# Mutations in a minibinder against NrdR

The target was the bacterial transcriptional repressor NrdR.

Target sequence: MPKIIKQRNNMREPFNEQKLREGLYRALEKRPVGEEEVEKLIEDIKKDIRATGEREVKSRLIGEVIMKRLRGLDEVAFIRFASVYRRFEDITEFSEEVEKLTKD

Starting binder sequence: MELTIEEKAEELLKAIKKVKDEKKMFKVLVIISDQMDIAENEEDLKKLKEVLRKAAKSWKKEFPKEKLKDFYYNVGILGDSEIQEVVKEVLEEQ

Co-folded model of the target and the binder:
Amino acid sequence: MPKIIKQRNNMREPFNEQKLREGLYRALEKRPVGEEEVEKLIEDIKKDIRATGEREVKSRLIGEVIMKRLRGLDEVAFIRFASVYRRFEDITEFSEEVEKLTKD
Amino acid sequence: MELTIEEKAEELLKAIKKVKDEKKMFKVLVIISDQMDIAENEEDLKKLKEVLRKAAKSWKKEFPKEKLKDFYYNVGILGDSEIQEVVKEVLEEQ
Repeated sequence: MPKIIKQRNNMREPFNEQKLREGLYRALEKRPVGEEEVEKLIEDIKKDIRATGEREVKSRLIGEVIMKRLRGLDEVAFIRFASVYRRFEDITEFSEEVEKLTKD
Repeated sequence: MELTIEEKAEELLKAIKKVKDEKKMFKVLVIISDQMDIAENEEDLKKLKEVLRKAAKSWKKEFPKEKLKDFYYNVGILGDSEIQEVVKEVLEEQ
């Protein structure tokens, strides 16, 4: 598996299948999706990441692969995962974001 | 002119005390985490970790833990181990 290049500080971290598994089981909690389906999802995500041919991949790529595969499997789990992941993509400027928080 | 990390930390601490809305407080967690990712030295990172810890504790006190757990798992998948460890410590406190 390729290493993860963190989007914000360009540091490298090994791909961690256990963290992927834990996060996917969290997103699929109480969904009508069995263990066999979740394990296949994990393997398909790993295959998609390996198919890039890169030794290192951006964490954004991993998030996008996960969202794509989850959407095809269970839309509720997809919405749960995306609700957190996309908040990181929405950050613009520190002062603007803090002002938005304190206006109300 | 950009605020220093110390100035940003003070603004975030004020926001933690003032914000009572779950969606806005979740955004506070995300903003702190974003600043941790661009911190240039250990002193700044240490300061931001403490701010993150205070935000996560405030969340745990005022709001359901489920979305904080979702945050924990998502940052873990994305390789944000330092952020994940701070949140883990707060979730595991008695």

All structures and outcomes described here were computed, and none was measured in an experiment.

## 1. Asp34→His + Tyr73→Asp

The predicted binding call for Asp34→His + Tyr73→Asp was a loss against the starting design, which remained the reference. Binder Asp34, on helix 2, had rested against target Ile91, and binder Tyr73, on helix 4, had covered target Glu22, Gly23 and Arg26. The mutant could not be placed reliably on the target. Losing the aromatic ring was a plausible cause, but neither mutation was tried alone.

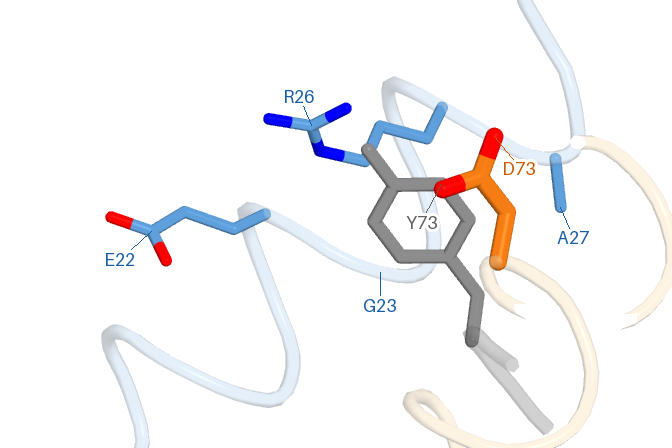
Tyr73→Asp, with the old side chain in gray, the new one in orange and target Glu22, Gly23, Arg26 and Ala27 in blue. These views use one predicted model apiece and draw its polar contacts as dashes; a bond that most other predictions lack is treated as absent in the text.

## 2. Phe26→Ala

Swapped into the reference, Phe26→Ala was predicted to impair binding and was dropped. The ring of binder Phe26, on helix 2, had lain against target Val84 and Arg87. A methyl group would cover little of that surface, which probably explained why no convincing complex emerged.

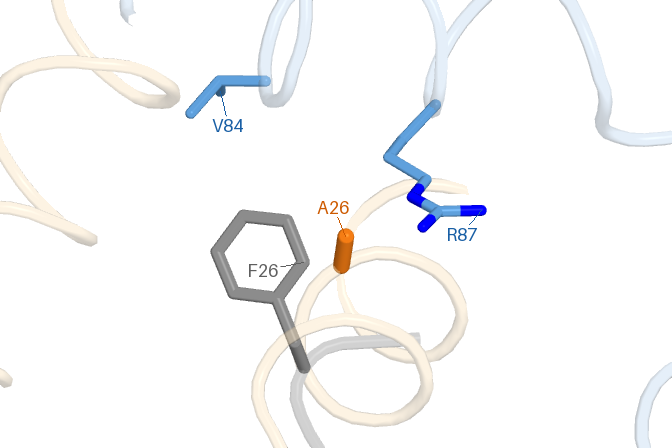
Phe26→Ala laid onto the reference pose, beside target Val84 and Arg87.

## 3. Asp34→Phe

Following Asp34→Phe, the binder was expected to bind more weakly, so the reference stood. Binder Asp34 had touched target Ile91, a neighbor that might seem to invite a hydrophobic partner, yet the mutant had no well-defined binding mode. The ring may have been too bulky, or the negative charge may have been useful near target Arg8.

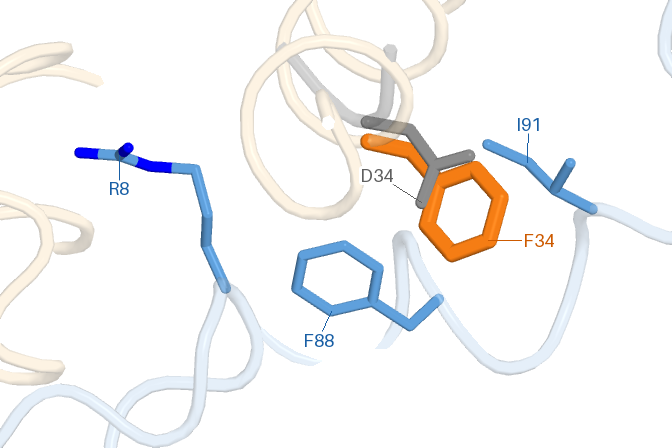
Asp34→Phe with target Arg8, Phe88 and Ile91.

## 4. Val28→Leu + Ile31→Tyr + Asp37→Ile

With Val28→Leu + Ile31→Tyr + Asp37→Ile, the modelled association deteriorated, and the set was discarded. Along binder helix 2, Val28 had grazed target Leu101, Ile31 had sat against target Phe94 and Glu97, and Asp37 had met target Arg8. The mutant's placement was uncertain. Crowding by the tyrosine or removal of an acid beside the arginine could each have contributed.

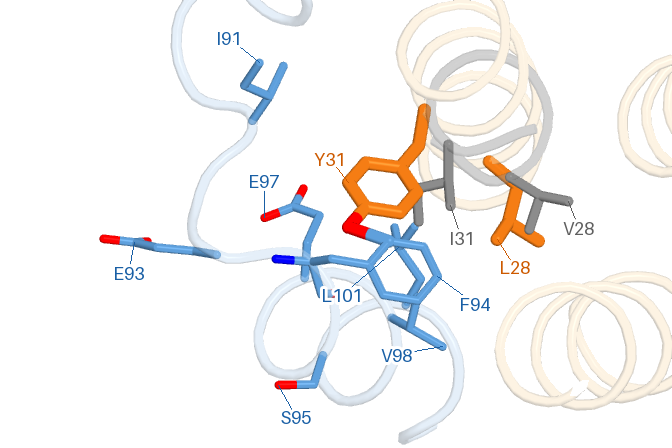
Ile31→Tyr + Val28→Leu facing target residues including Phe94, Glu97, Val98 and Leu101.

## 5. Val19→Met + Tyr73→Arg + Asn74→Ile

Val19→Met + Tyr73→Arg + Asn74→Ile was flagged as a predicted affinity loss and was not kept. Binder Val19, in a loop, had contacted target Leu101. On helix 4, Tyr73 had covered target Glu22, Gly23 and Arg26, while binder Asn74 had touched target Phe81 and Val84 and hydrogen-bonded to the Phe81 backbone. Isoleucine's side chain cannot make that bond, but with three changes and no dependable pose, the cause stayed open.

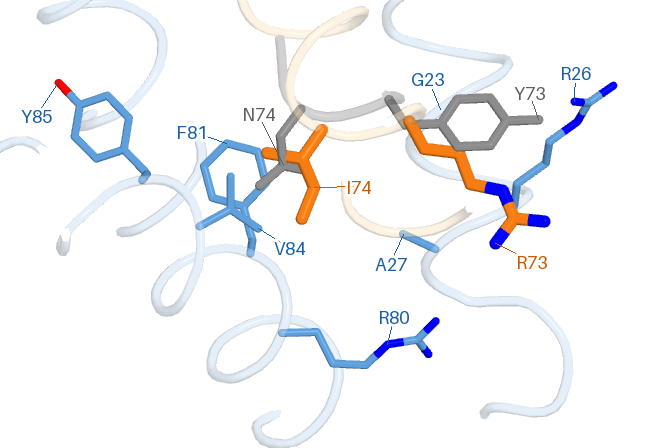
Asn74→Ile + Tyr73→Arg near target Gly23, Arg26, Phe81 and Val84.

## 6. Lys24→Ile + Tyr73→Arg

Introduced into the reference, Lys24→Ile + Tyr73→Arg impaired computed binding and was set aside. Binder Lys24, on helix 2, had leaned on target Leu101 and formed a salt bridge with target Asp104. The pair removed both that positive charge and the ring at binder position 73, and no clear bound arrangement was found. Either loss could have mattered.

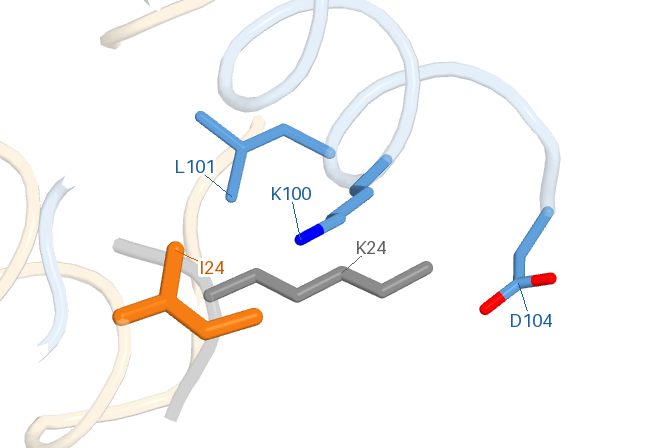
Lys24→Ile overlaid on the reference pose, with target Lys100, Leu101 and Asp104.

## 7. Leu3→His + Gly79→Ala

After Leu3→His + Gly79→Ala, predicted binding was weaker, and the reference was unchanged. Both positions lay in binder loops: Leu3 had contacted target Phe94, and Gly79 had only brushed target Lys6 and Glu13. The mutant did not settle convincingly on the target. Histidine may have been too polar for the phenylalanine, or the turn after helix 4 may have needed glycine's flexibility.

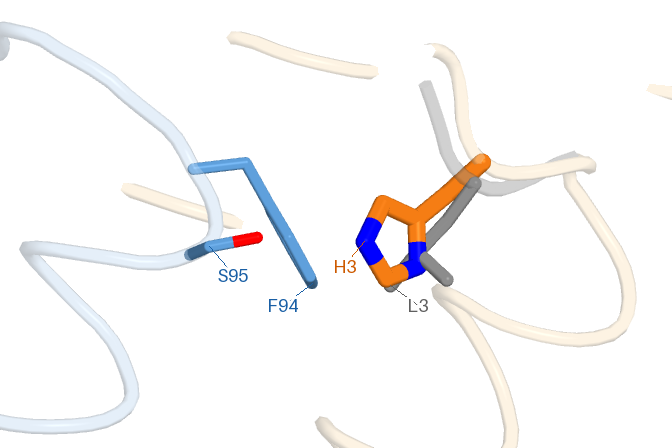
Leu3→His laid onto the reference pose, next to target Phe94 and Ser95.

## 8. Ile77→Met

With Ile77→Met, the predicted association improved, and this mutant became the reference. Binder Ile77, on helix 4, had occupied a hydrophobic pocket formed by target Leu20, Gly23, Ile66 and Phe81. Methionine kept those neighbors and also reached target Leu24. Its longer, unbranched side chain probably filled the pocket better, and the gain came even though binder Asn74 lost its hydrogen bond to the target Phe81 backbone in this model.

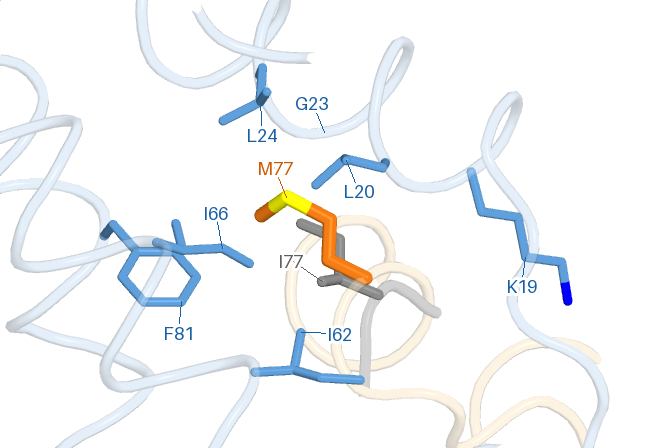
Ile77→Met among target Leu20, Gly23, Leu24, Ile66 and Phe81.

## 9. Tyr73→Arg

The flag on Tyr73→Arg was a large predicted affinity loss, and the tyrosine stayed. Its ring had lain across target Glu22, Gly23 and Arg26, whereas the arginine mutant had no reliable pose. This isolated a mutation previously seen only in combinations. A flat ring likely suited the surface left open by the target's glycine, and arginine may also have been repelled by target Arg26.

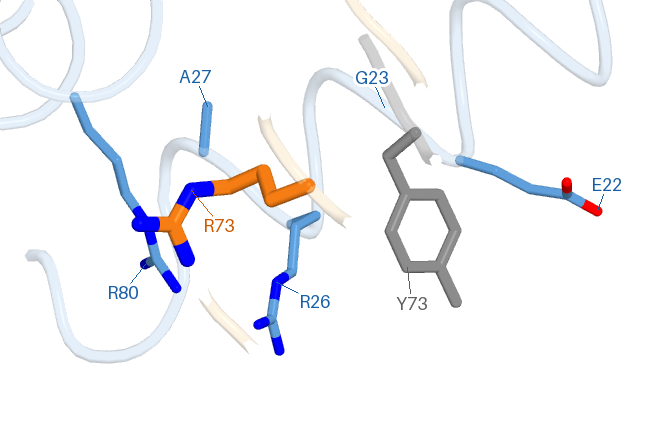
Tyr73→Arg superimposed on the reference pose, with target Glu22, Gly23, Arg26 and Arg80.

## 10. Asp70→Gln + Asp80→Ala

The computed binding call for Asp70→Gln + Asp80→Ala was a loss, so neither was retained. Binder Asp70, on helix 4, had formed salt bridges with target Arg26 and Arg80, but the neutral glutamine only skimmed Arg26. Binder loop position 80 had marginal contact with target Lys6 and Glu13 both before and after. The missing salt bridges were therefore the likelier cause, although backbone hydrogen bonds also shifted elsewhere.

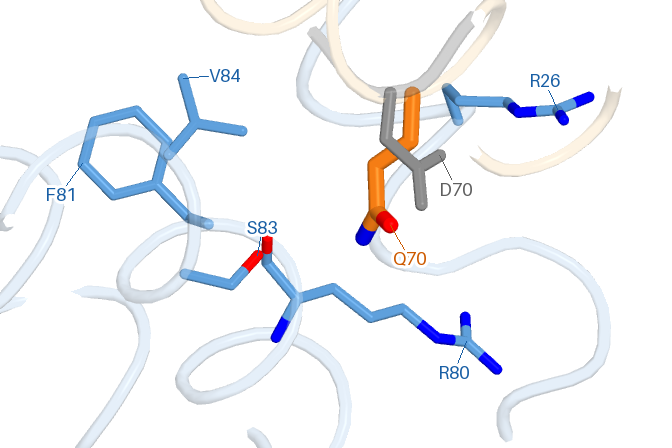
Asp70→Gln with target Arg26, Arg80 and nearby residues.

## 11. Ala39→Leu + Glu40→Asn

Swapped into the reference, Ala39→Leu + Glu40→Asn boosted predicted binding, and both were carried forward with Met77. In the binder loop after helix 2, Ala39 had just reached target Asn9, while Glu40 had no persistent partner on the target. Neither new residue made a lasting contact, so the contacts did not explain the gain.

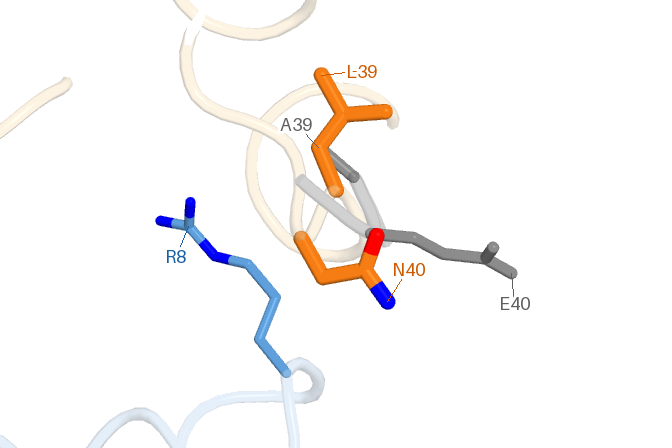
Ala39→Leu + Glu40→Asn near target Arg8.

## 12. Lys69→Ala + Tyr73→Ser

Following Lys69→Ala + Tyr73→Ser, the binder was predicted to bind far more weakly, and the pair was dropped. Both helix 4 residues had pressed against target Arg26, with the tyrosine also covering target Glu22 and Gly23. The short replacements yielded no trustworthy complex. This fitted a need for the ring at binder position 73, though the lysine's share could not be separated.

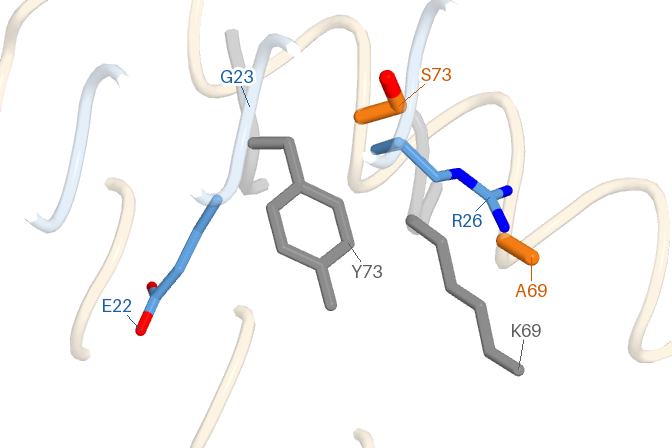
Tyr73→Ser + Lys69→Ala laid onto the reference pose, opposite target Glu22, Gly23 and Arg26.

## 13. Gln35→Ser + Met36→Thr + Asp80→Glu

With Gln35→Ser + Met36→Thr + Asp80→Glu, the modelled association deteriorated sharply, and the reference stood. Binder Gln35 had touched target Phe94, binder Met36 had no regular target contact, and binder Asp80 had a salt bridge to target Lys6 in this reference. The mutant's pose was unresolved. Glutamate preserved the charge, so one possibility was that serine and threonine, both poorer helix formers, unsettled helix 2.

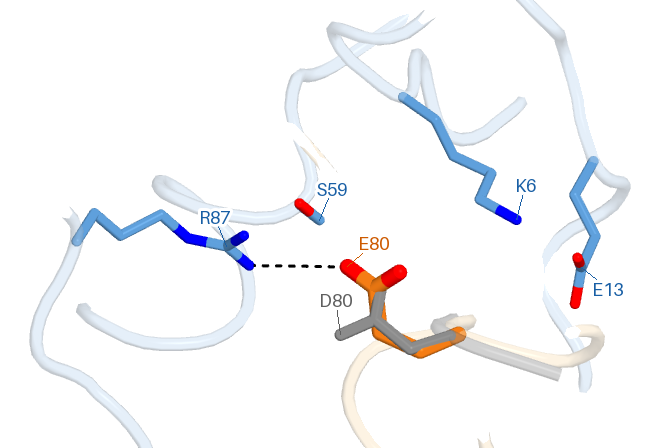
Asp80→Glu with target Lys6, Glu13, Ser59 and Arg87.

## 14. Lys67→Phe

Lys67→Phe was flagged as a computed affinity loss and was not adopted. Binder Lys67, on helix 4, had sat near the like charge of target Arg87. Phenylalanine removed that pairing but found no stable contact of its own. Binder Glu11 gained a hydrogen bond to target Ser95, while binder Val30 and Phe71 came away from target Ile91 and Phe88, respectively. The lost packing may have outweighed any electrostatic relief.

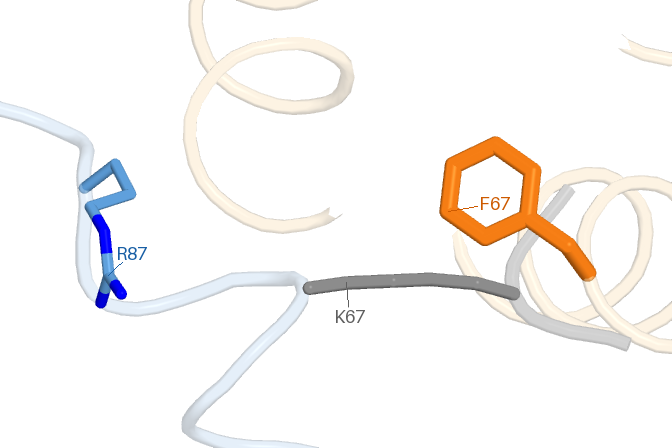
Lys67→Phe with target Arg87.

## 15. Ala15→Gly + Asn74→His

The predicted call for Ala15→Gly + Asn74→His was a loss of binding, and both were discarded. Binder His74 met target Phe81 and Tyr85, giving up the asparagine's contact with target Val84 and its hydrogen bond to the Phe81 backbone, present again in this reference. On helix 1, position 15 stayed at the margin of the interface, while binder Leu3 and Glu11 left target Phe94 and binder Glu11 and Leu12 picked up target Val98. Glycine may have loosened that helix, but either mutation could have been responsible.

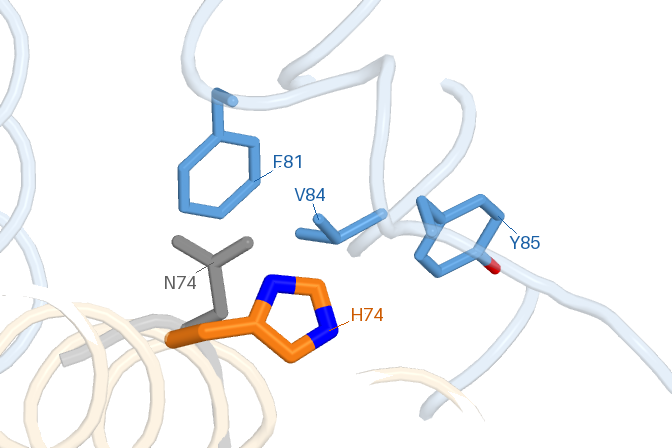
Asn74→His beside target Phe81, Val84 and Tyr85.

## 16. Ile31→Tyr + Asp80→Gln + Glu82→Arg

Placed in the reference, Ile31→Tyr + Asp80→Gln + Glu82→Arg severely impaired predicted binding and was rejected. Binder Ile31 had nestled against target Phe94, Glu97 and Val98, and binder Asp80 had paired with target Lys6. Glu82, on binder helix 5, had no consistent contact. As in mutant 4, a set containing Tyr31 gave no credible pose, hinting that the ring was too large, although the lost acid at position 80 could also have counted.

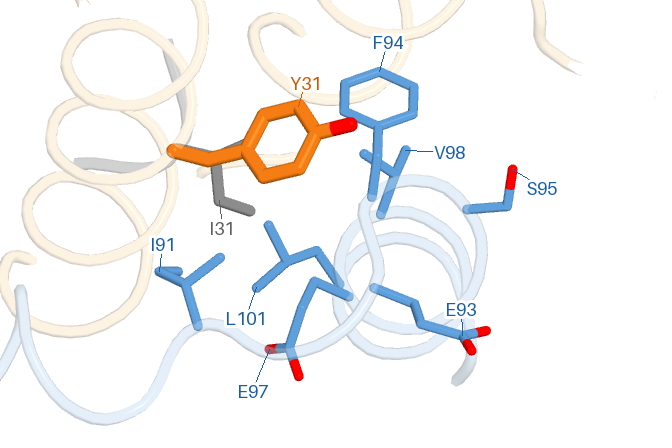
Ile31→Tyr overlaid on the reference pose, with target Phe94, Glu97, Val98 and their neighbors.

## 17. Val28→Leu + Val30→Ser + Glu82→Leu

After Val28→Leu + Val30→Ser + Glu82→Leu, binding was expected to be weaker, and the reference was kept. Binder Leu28 made fuller contact with target Leu101, and binder Leu82 grazed target Arg8. However, Ser30 on helix 2 gave up the valine's contacts with target Arg87, Phe88 and Ile91, and binder Phe26 and Phe71 lost target Arg87 and Phe88, respectively. Thinning this nonpolar cluster probably cost more than the new contacts returned.

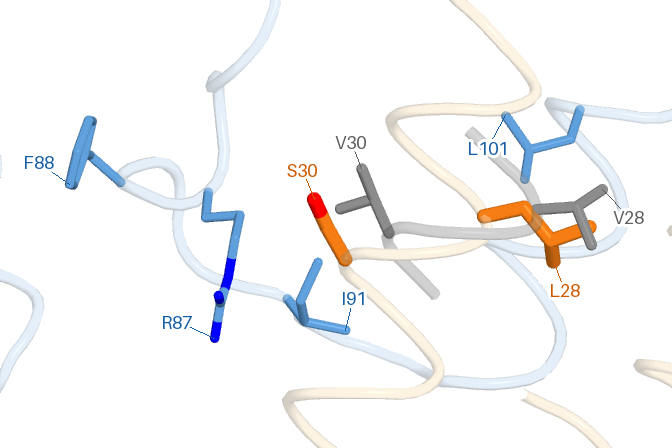
Val30→Ser + Val28→Leu with target Arg87, Phe88, Ile91 and Leu101.

## 18. Lys27→Glu + Ile31→Leu + Asn74→Phe

With Lys27→Glu + Ile31→Leu + Asn74→Phe, the computed association improved greatly, making this the new reference. Binder Phe74 gave up the asparagine's hydrogen bond but kept target Phe81 and Val84 and extended to target Arg26, Ala27 and Arg80. On binder helix 2, Glu27 retained target Leu101 but not Ile91, and Leu31 retained target Phe94 and Glu97 but not Val98.

Binder Phe26 and Val30 shifted to target Ser83 and Arg86, respectively, and binder Lys67 gained a hydrogen bond to target Ser83. The phenyl ring may have bridged two target helices in a way that isoleucine and histidine could not, but no mutant isolated it, so the gain belonged to the set.

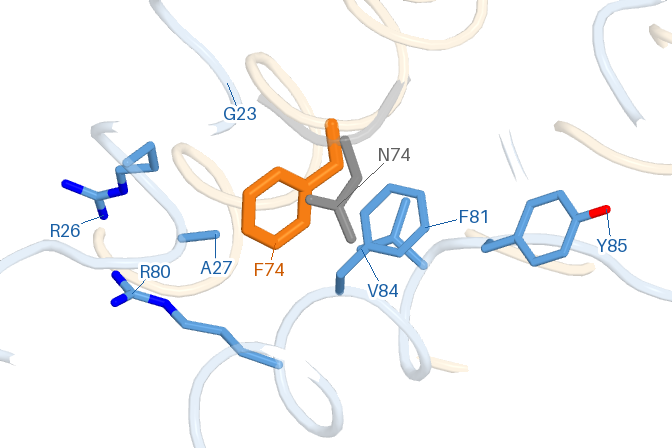
Asn74→Phe among target Arg26, Ala27, Arg80, Phe81 and Val84.

## 19. Gln84→Ser

The flag on Gln84→Ser was a large loss of predicted affinity, and the glutamine was retained. Binder Gln84, on helix 5, had hydrogen-bonded to target Lys19, which serine scarcely reached. Hydrogen bonds from the backbone of binder Asp37 and Leu39 to target Asn9, and from binder Lys67 to target Ser83, also disappeared. The longer side chain may thus have helped hold the whole binder in position.

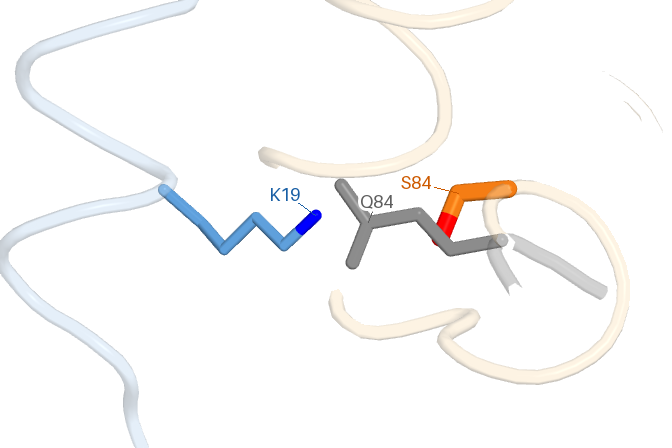
Gln84→Ser with target Lys19.

## The final design and what the predictions favored

Mutant 18 was the best design overall, predicted to bind far better than the start. It carried Lys27→Glu + Ile31→Leu + Ala39→Leu + Glu40→Asn + Asn74→Phe + Ile77→Met.

Final binder sequence: MELTIEEKAEELLKAIKKVKDEKKMFEVLVLISDQMDILNNEEDLKKLKEVLRKAAKSWKKEFPKEKLKDFYYFVGMLGDSEIQEVVKEVLEEQ

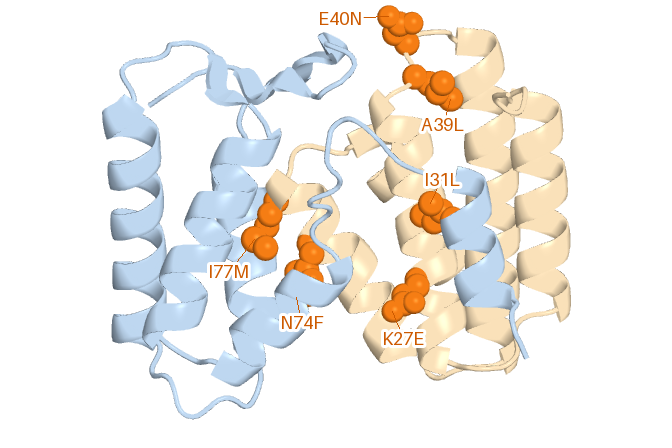
The final complex, with the target in pale blue, the binder in pale orange and the side chains that differ from the start as orange spheres.

On binder helix 4, the predictions favored large side chains with broad nonpolar surfaces: a flexible Met77 reaching target Leu24, an aromatic Tyr73 over target Glu22 and Arg26 and, as part of a set, Phe74 between target Ala27 and Phe81. Polar contacts flanked this core, with an acid at binder position 70 pairing with target Arg26 and Arg80, and a glutamine at binder position 84 long enough to reach target Lys19.

On binder helix 2, they favored a ring at position 26, a nonpolar valine at 30 and a medium aliphatic residue at 31, which joined binder Leu3 and Leu12 around target Phe94. Binder Asp34 and Asp37 both ended up in salt bridges with target Arg8.

The clearest changes to avoid, each predicted to weaken binding on its own, were Tyr73→Arg and Gln84→Ser, followed by Phe26→Ala, Asp34→Phe and Lys67→Phe. Tyrosine at binder position 31, serine at 30 and glutamine at 70 were disfavored only in combinations. Added hydrophobic bulk appeared to pay at the pocket around target Phe81, but not in place of the binder's charged residues at 34 and 67.